The target is an AraC effector-binding domain-containing protein from Enterococcus.

Target sequence: MDFCVESMDAFQLLGKAERQFINIVQANKFWDLCKQDGTLERLTRYSTSLDKEYIGIADSSSYDGKSYLYYIATPFDGNAIPDGFMTIHLPASLWIKFTCSSFVLDTANKDIWAYIYSEFFPASEYKPTEYQLEVYPCGDGSYSENKAEIWISVKTKA

Starting nanobody binder, numbered sequentially like the target: QVQLVESGGGSVQAGGSLRLSCAASGNSDSLELSGWFRQGPGKEREGVASINRKKDREYYTDSVKGRFTISQDNAKNTIYLQMNSLKPEDTAMYFCAGADYIALAGDLQYIFQYWGRGTQVTVSS

In silico complex, binder last:
Amino acid sequence: MDFCVESMDAFQLLGKAERQFINIVQANKFWDLCKQDGTLERLTRYSTSLDKEYIGIADSSSYDGKSYLYYIATPFDGNAIPDGFMTIHLPASLWIKFTCSSFVLDTANKDIWAYIYSEFFPASEYKPTEYQLEVYPCGDGSYSENKAEIWISVKTKA
Amino acid sequence: QVQLVESGGGSVQAGGSLRLSCAASGNSDSLELSGWFRQGPGKEREGVASINRKKDREYYTDSVKGRFTISQDNAKNTIYLQMNSLKPEDTAMYFCAGADYIALAGDLQYIFQYWGRGTQVTVSS
Repeated sequence: MDFCVESMDAFQLLGKAERQFINIVQANKFWDLCKQDGTLERLTRYSTSLDKEYIGIADSSSYDGKSYLYYIATPFDGNAIPDGFMTIHLPASLWIKFTCSSFVLDTANKDIWAYIYSEFFPASEYKPTEYQLEVYPCGDGSYSENKAEIWISVKTKA
Repeated sequence: QVQLVESGGGSVQAGGSLRLSCAASGNSDSLELSGWFRQGPGKEREGVASINRKKDREYYTDSVKGRFTISQDNAKNTIYLQMNSLKPEDTAMYFCAGADYIALAGDLQYIFQYWGRGTQVTVSS
């Protein structure tokens, strides 16, 4: 699996949050709801990125022992927050960006995540921090899920 | 690797108290998240309590709130579970668990990377 390491400044996203519970697979239902109710179409219209990507975000800093916040979002540098949305601020960080073009991300998510946490990170000089992102680079209805990226905020091991 | 070794289990009458200890060894680094799990006879393993490294975030399952207290001594690399007002329903194998990082996008097992072998707690009526 190809990857790169990139230092990024803090950045802002626009999206919706849902509280996800441990041991219940809910993210795909949240994506389906946002697709069906027009939320993804609205995110595309407000996105300030040329790629109009959709971003799923697991926020481990919100973990309370049974649940955590999950976001569906897009890049956004505006000041006026559209009705029904919120801004999400990600801090400056080092990121590892994995390219998933050889996998169907929907059906291979468990295998990809298992590789990352059970093989890649143990053998690497990095450890994950608070944020795990699934980046879908197409927001205009012609997207390819096979081009998805996984971004994980990291720091070097002590 | 981090190794976790539990101690302090045993038998006690209902209403009694026990203090479990979990010694962490291996790399000298402190864990970012530490927790206690339990598995009773014929039941699935369940989370009991957890604490983060800064000690500003504690979680307890509803059935133990107000009776159990998790704590951590970073100088000794030891995690404790003080169990008061014990009930027969608390009878279980208790496991210490630890995480260098919190991984949410995968299987629940990746939240905690390290596990002890467990210590038995038996509460008689």

All structures and binding outcomes here are computed predictions, and none comes from an assay.

With Ile102Val and Leu108Glu in CDR3, the binder's hold on the target is predicted to loosen. Ile102 lies against the target's Ser60 and Tyr63 and hydrogen-bonds through its backbone to the target's Gln132, while Leu108 has no lasting partner. The mutant finds no reliable binding position, so neither mutation can be singled out.

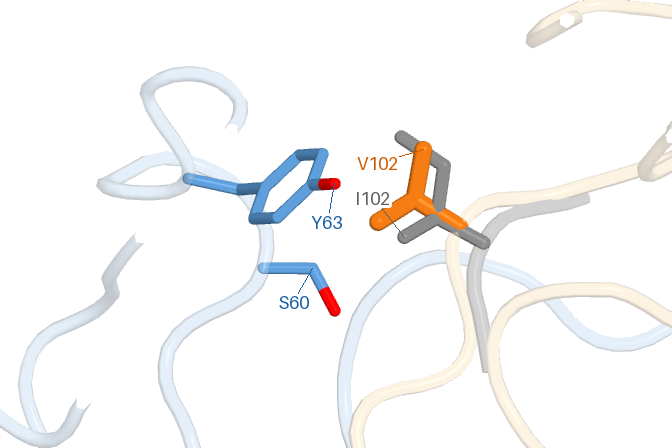
Ile102Val beside target Ser60 and Tyr63, with the old side chain gray, the new one orange and target residues blue. The close-ups each come from a single predicted structure, whose polar contacts are dashed; the text follows the consensus of the predictions, so the two can differ.

The mutant combining Leu33Met in CDR1 with Ile102Val and Ala103Ser in CDR3 is expected to lose affinity. Originally, Leu33 and Ile102 both touch the target's Tyr63, and Ala103 rests on its Tyr117. Disturbing these nonpolar contacts together may be too much, as the binder's placement becomes uncertain.

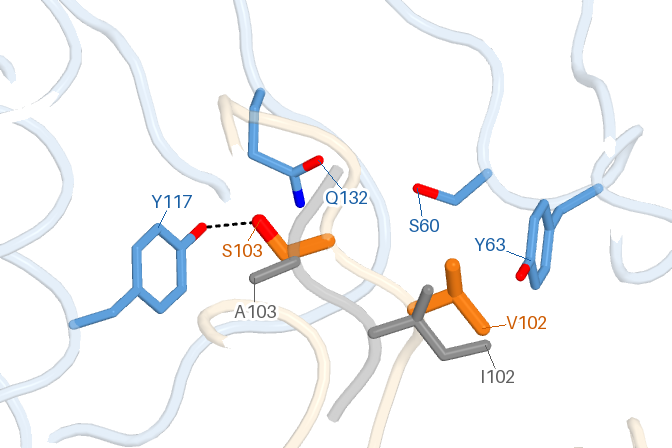
Ile102Val and Ala103Ser with target Ser60, Tyr63, Tyr117 and Gln132.

The computed effect of Asp56Gly and Arg57Ile in CDR2 is favorable for binding. Position 56 stays free of steady contact. Arg57 donates a hydrogen bond to the backbone of target Ser61, whereas isoleucine only grazes target Asp64, and binder Tyr101 also loses its bond to the backbone of target Tyr117. The contacts do not explain the gain. Both mutations are carried forward in the best design so far.

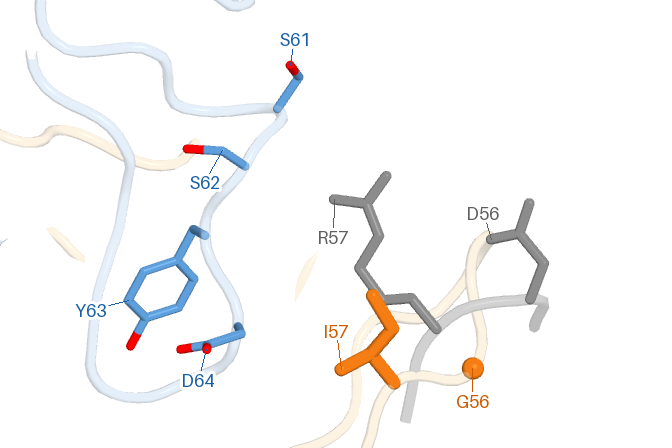
Arg57Ile and Asp56Gly near target Ser61 through Asp64.

For the Gly106Pro and Leu108Glu mutant, both changes in CDR3, predicted affinity declines. Proline reaches the target's Trp113, which glycine does not, and glutamate takes over leucine's contact with target Ile22. Binder Leu104 gains contacts with target Ser60 and Tyr63, but binder Tyr101 leaves target Tyr117 and binder Asp100 loses its backbone bond to target Lys127. These losses, or a charge set against a hydrocarbon without a new hydrogen bond, may outweigh the gains.

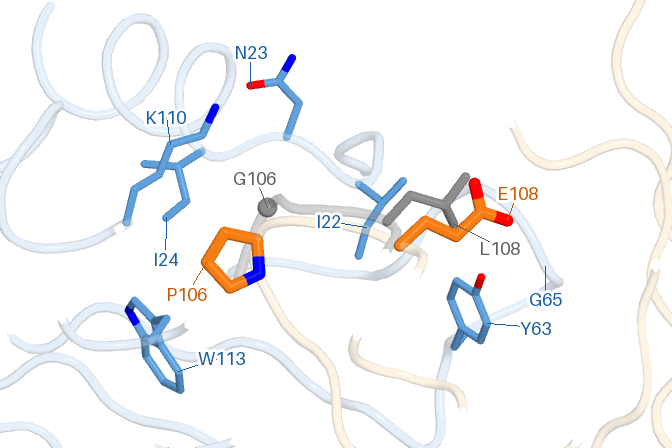
Gly106Pro and Leu108Glu with target residues including Ile22, Asn23 and Trp113.

Carrying Lys55Tyr in CDR2 and Ala103Gly in CDR3, the binder is modelled to associate far less readily than the best design so far. The mutations remove the lysine that bonds to the backbone of target Ser61 and the methyl group resting on target Tyr117. Either loss could explain why no convincing complex forms.

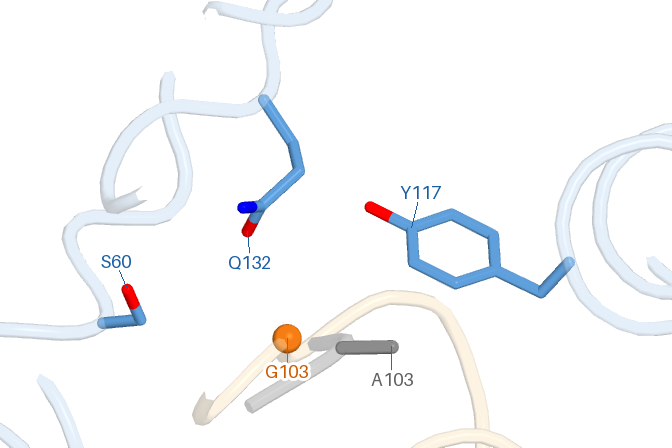
Ala103Gly with target Ser60, Tyr117 and Gln132.

With Tyr101Trp and Gly106Pro, the binder's predicted grip stays about the same. Tyr101 lies on target Tyr117 and Pro128; the larger tryptophan keeps Pro128 but trades Tyr117 for Phe121 and Lys127. Proline again meets target Trp113, and binder Leu104 gains a backbone bond to target Tyr117. Losing the links from binder Asp100 to target Lys127 and from binder Leu108 to target Ile22 may cancel the benefit. Neither mutation is kept.

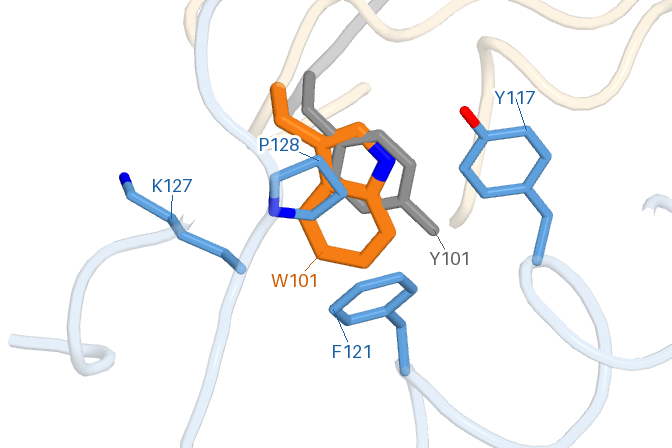
Tyr101Trp among target Tyr117, Phe121, Lys127 and Pro128.

The mutant joining Glu58Ile in CDR2 to Tyr101Trp and Gly106Pro is expected to lose affinity. Tryptophan has the same partners as in the preceding mutant, and proline touches target Tyr70 as well as Trp113. However, the binder shifts, parting its Leu33 from target Tyr63 and its Ile102 from target Ser60. Only Glu58Ile separates these two mutants, and since neither residue at 58 steadily touches the target, its influence is presumably indirect.

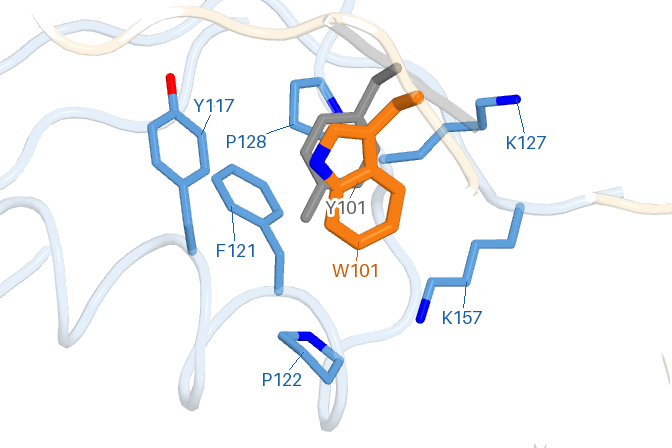
Tyr101Trp with target residues including Phe121, Lys127 and Pro128.

Together, Ser50His, Tyr101Gly and Leu104Met have an unfavorable computed effect on binding. Ser50 in CDR2 merely brushes target Gly65, but Tyr101 covers target Tyr117 and Pro128, and Leu104 nestles among target Ala58, Ser60 and Tyr68. Deleting an aromatic ring while exchanging a branched side chain for a flexible one plausibly weakens two anchors, and the mutant cannot be placed with confidence.

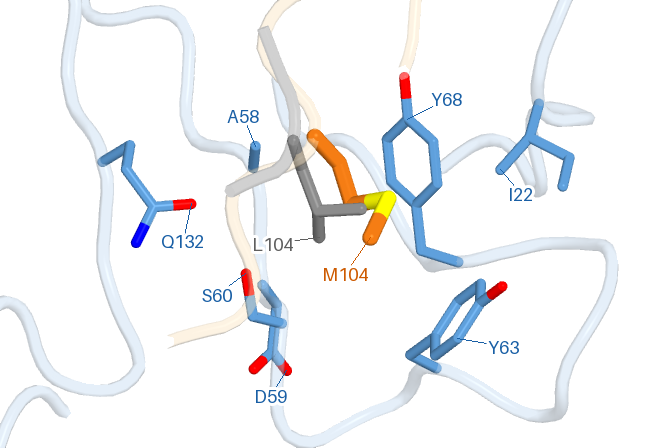
Leu104Met with target residues including Ala58, Ser60 and Tyr68.

For the mutant with Ser34Val in CDR1 and Tyr101Trp, predicted affinity holds roughly steady. Neither residue at 34 engages the target. Tryptophan retains target Pro128 and exchanges Tyr117 for Lys127, while binder Ile102 gains a backbone bond to target Gln132 and binder Leu104 reaches target Tyr63. The larger ring seems tolerated here, but the best design so far is unchanged.

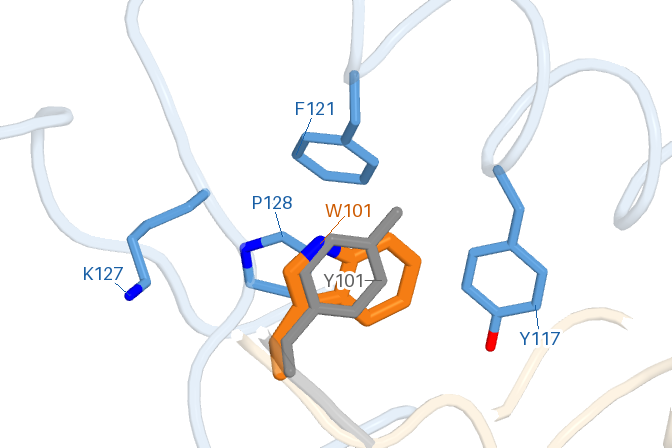
Tyr101Trp with target Tyr117, Phe121, Lys127 and Pro128.

A binder bearing Asp100Tyr and Ile102Ser in CDR3 is modelled to associate much less readily. Asp100 bonds through its backbone to target Lys127, and Ile102 supplies a hydrocarbon surface for target Ser60 and Tyr63. Tyrosine removes a negative charge near the lysine, and serine is small and polar. Either may account for the absence of a dependable binding position.

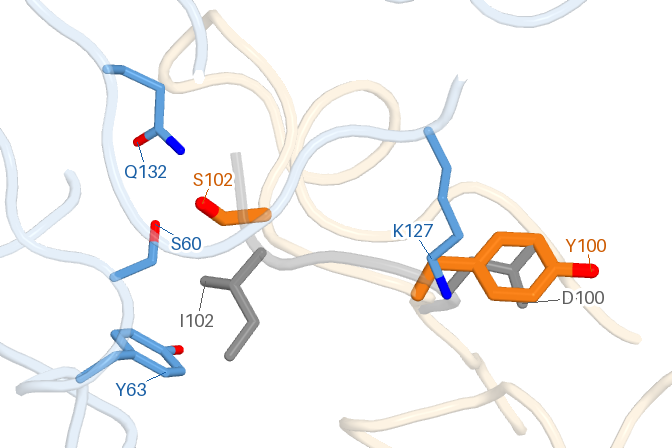
Ile102Ser and Asp100Tyr, laid onto the earlier design's pose, with target Ser60, Tyr63, Lys127 and Gln132.

When Glu58Ile, Gly106Pro and Leu108Glu are present together, the binder's hold is predicted to tighten. Proline lies on target Trp113, and residue 108 trades leucine's contact with target Ile22 for a backbone hydrogen bond to target Asn23. Binder Ile57 settles against target Asp64 and binder Leu104 bonds to target Tyr117, although binder Asp100 loses its bond to target Lys127.

The two CDR3 mutations were unfavorable on their own, so Glu58Ile makes the difference, still without a steady contact. Because it was detrimental alongside Tyr101Trp and Gly106Pro, it probably adjusts how the loops sit in a way that suits only some combinations. All three mutations join the best design so far.

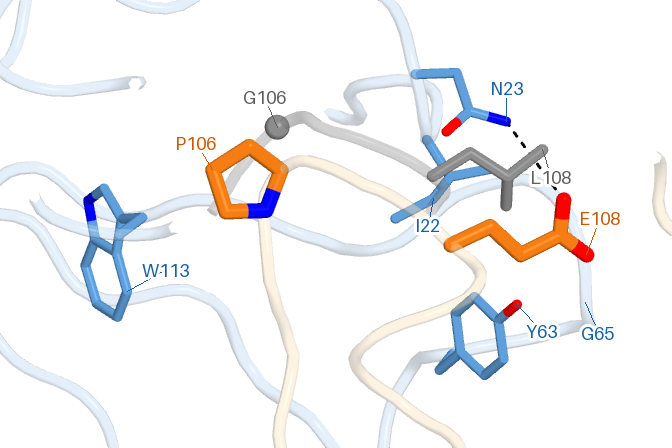
Leu108Glu and Gly106Pro with target residues including Ile22, Asn23 and Trp113.

The Ile102Val and Phe112Tyr mutant, altered only in CDR3, is expected to gain affinity. Valine keeps isoleucine's contacts with target Ser60 and Tyr63 and adds a backbone hydrogen bond to Ser60. Neither residue at 112 has a steady partner, and binder Ile111 lets go of target Ile22. The shorter valine may let the backbone approach more closely, but it also appeared in two unfavorable mutants, so any benefit seems to depend on its surroundings. Both mutations are carried forward.

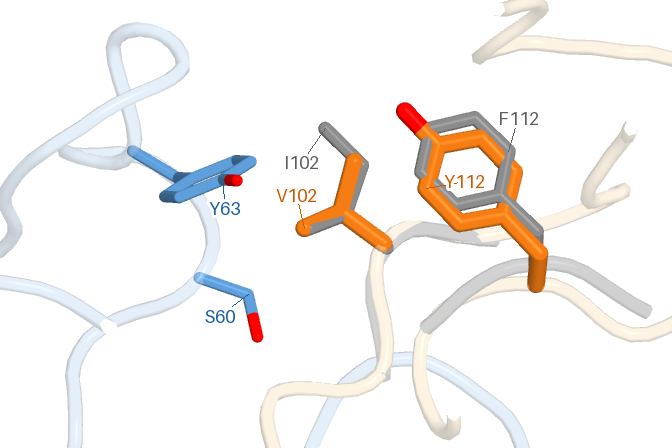
Ile102Val and Phe112Tyr, with target Ser60 and Tyr63.

The computed effect of Tyr101Trp with Ile111Val in CDR3 is strongly unfavorable. In the best design so far, Tyr101 now lies along target Thr129, Glu130 and Lys155 and hydrogen-bonds to that lysine. Tryptophan instead occupies target Tyr117, Phe121, Lys127 and Pro128, while residue 111 moves from target Tyr63 to Tyr117. The whole binder shifts, breaking the salt bridge between its Asp100 and target Lys127, the contact of its Val102 with target Ser60, and the backbone bond of its Glu108 to target Asn23. New aromatic contacts apparently cannot compensate.

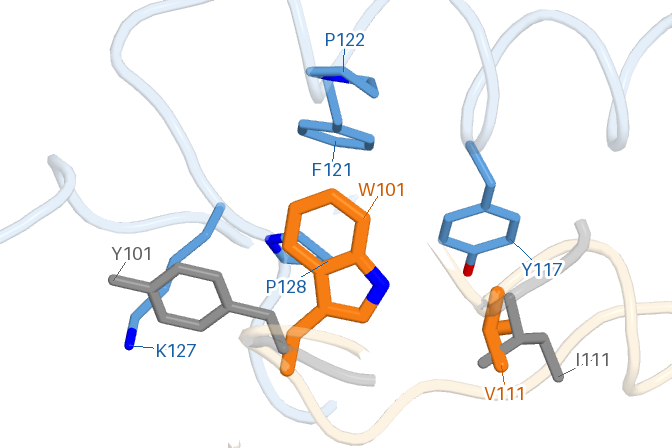
Tyr101Trp and Ile111Val, with the old binder laid onto the new pose, near target Tyr117, Phe121, Lys127 and Pro128.

For the Glu108Gln and Tyr110Trp mutant, again in CDR3, predicted affinity falls sharply. Glu108 touches target Ile22 and bonds to target Asn23 through both backbone and side chain, while Tyr110 lies on the target helix at Ala114 and Tyr117. Glutamine removes the charge and tryptophan adds bulk. With no reliable complex to inspect, their effects cannot be separated.

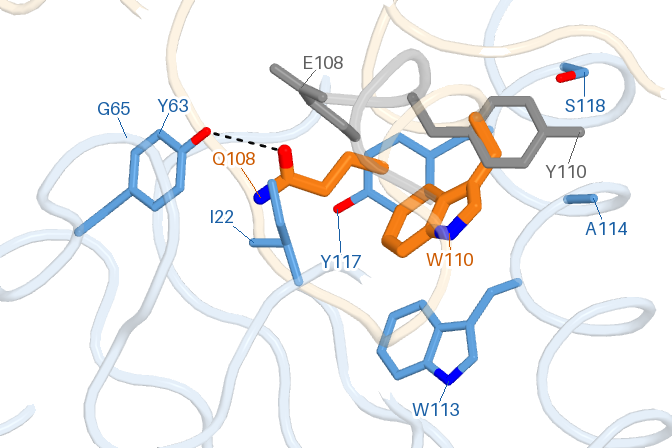
Glu108Gln and Tyr110Trp with target residues including Ile22, Ala114 and Tyr117.

With Tyr101Trp and Ala103Ser, the binder is modelled to associate far less readily. Tryptophan stays along target Thr129, Glu130 and Lys155, but replaces tyrosine's bond to Lys155 with one to the backbone of target Pro128. Serine gives up alanine's contact with Pro128 and bonds to target Tyr117, Gln132 and the Thr129 backbone. The added bonds do not explain the decline, though burying polar groups costs them their water and may bring no net gain. Neither mutation is kept.

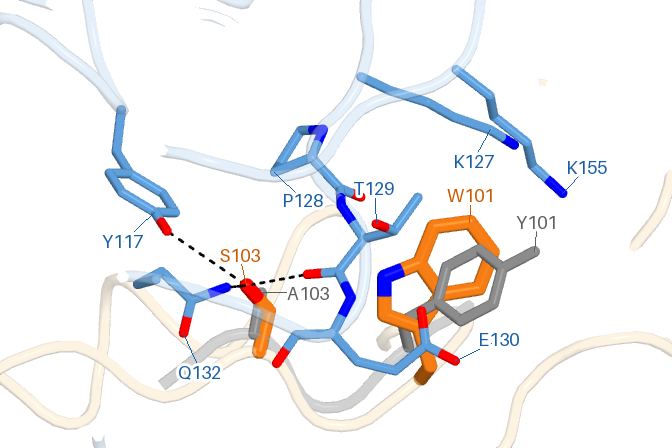
Tyr101Trp and Ala103Ser with target residues including Pro128, Thr129, Gln132 and Lys155.

The best design overall carries Asp56Gly, Arg57Ile, Glu58Ile, Ile102Val, Gly106Pro, Leu108Glu and Phe112Tyr. It is predicted to bind far better than the starting nanobody, with moderate confidence in the modelled interface.

Final sequence: QVQLVESGGGSVQAGGSLRLSCAASGNSDSLELSGWFRQGPGKEREGVASINRKKGIIYYTDSVKGRFTISQDNAKNTIYLQMNSLKPEDTAMYFCAGADYVALAPDEQYIYQYWGRGTQVTVSS

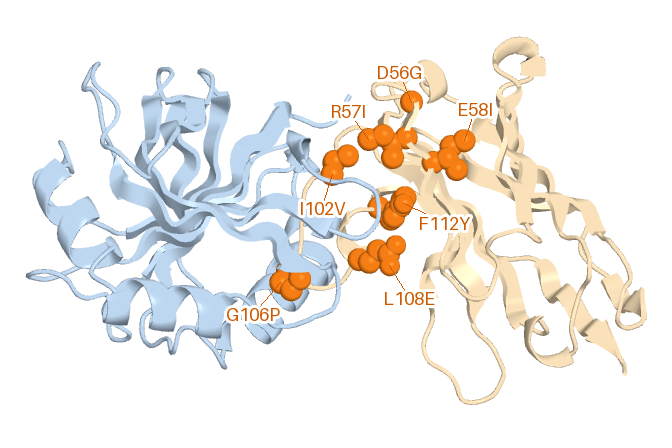
The final complex, with the target pale blue, the binder pale orange and side chains that differ from the start as orange spheres.

The predictions favor a binder whose CDR3 carries most of the interface. Compact nonpolar side chains, Val102, Leu104 and Ile111, gather around target Tyr63, with the backbones of the first two bonding to target Ser60 and Gln132, respectively. Binder Ala103 rests on target Pro128, and binder Ala105, Pro106 and Tyr110 cover the target helix from Trp113 to Tyr117. Polar partners complete the fit: binder Asp100 for target Lys127, Tyr101 for target Lys155, and Glu108 for target Asn23. CDR2 supports them with Lys55 at target Ser61, Ile57 at target Asp64, and Tyr59 at target Gly65 and Lys66.

In the binder, the predictions favor keeping Pro106 and Glu108 together with Ile58, and avoiding serine at 102, serine or glycine at 103, and glycine or tryptophan at 101, especially once Tyr101 reaches target Lys155. Since no mutation was tried alone, these preferences apply most securely to the combinations in which they were seen.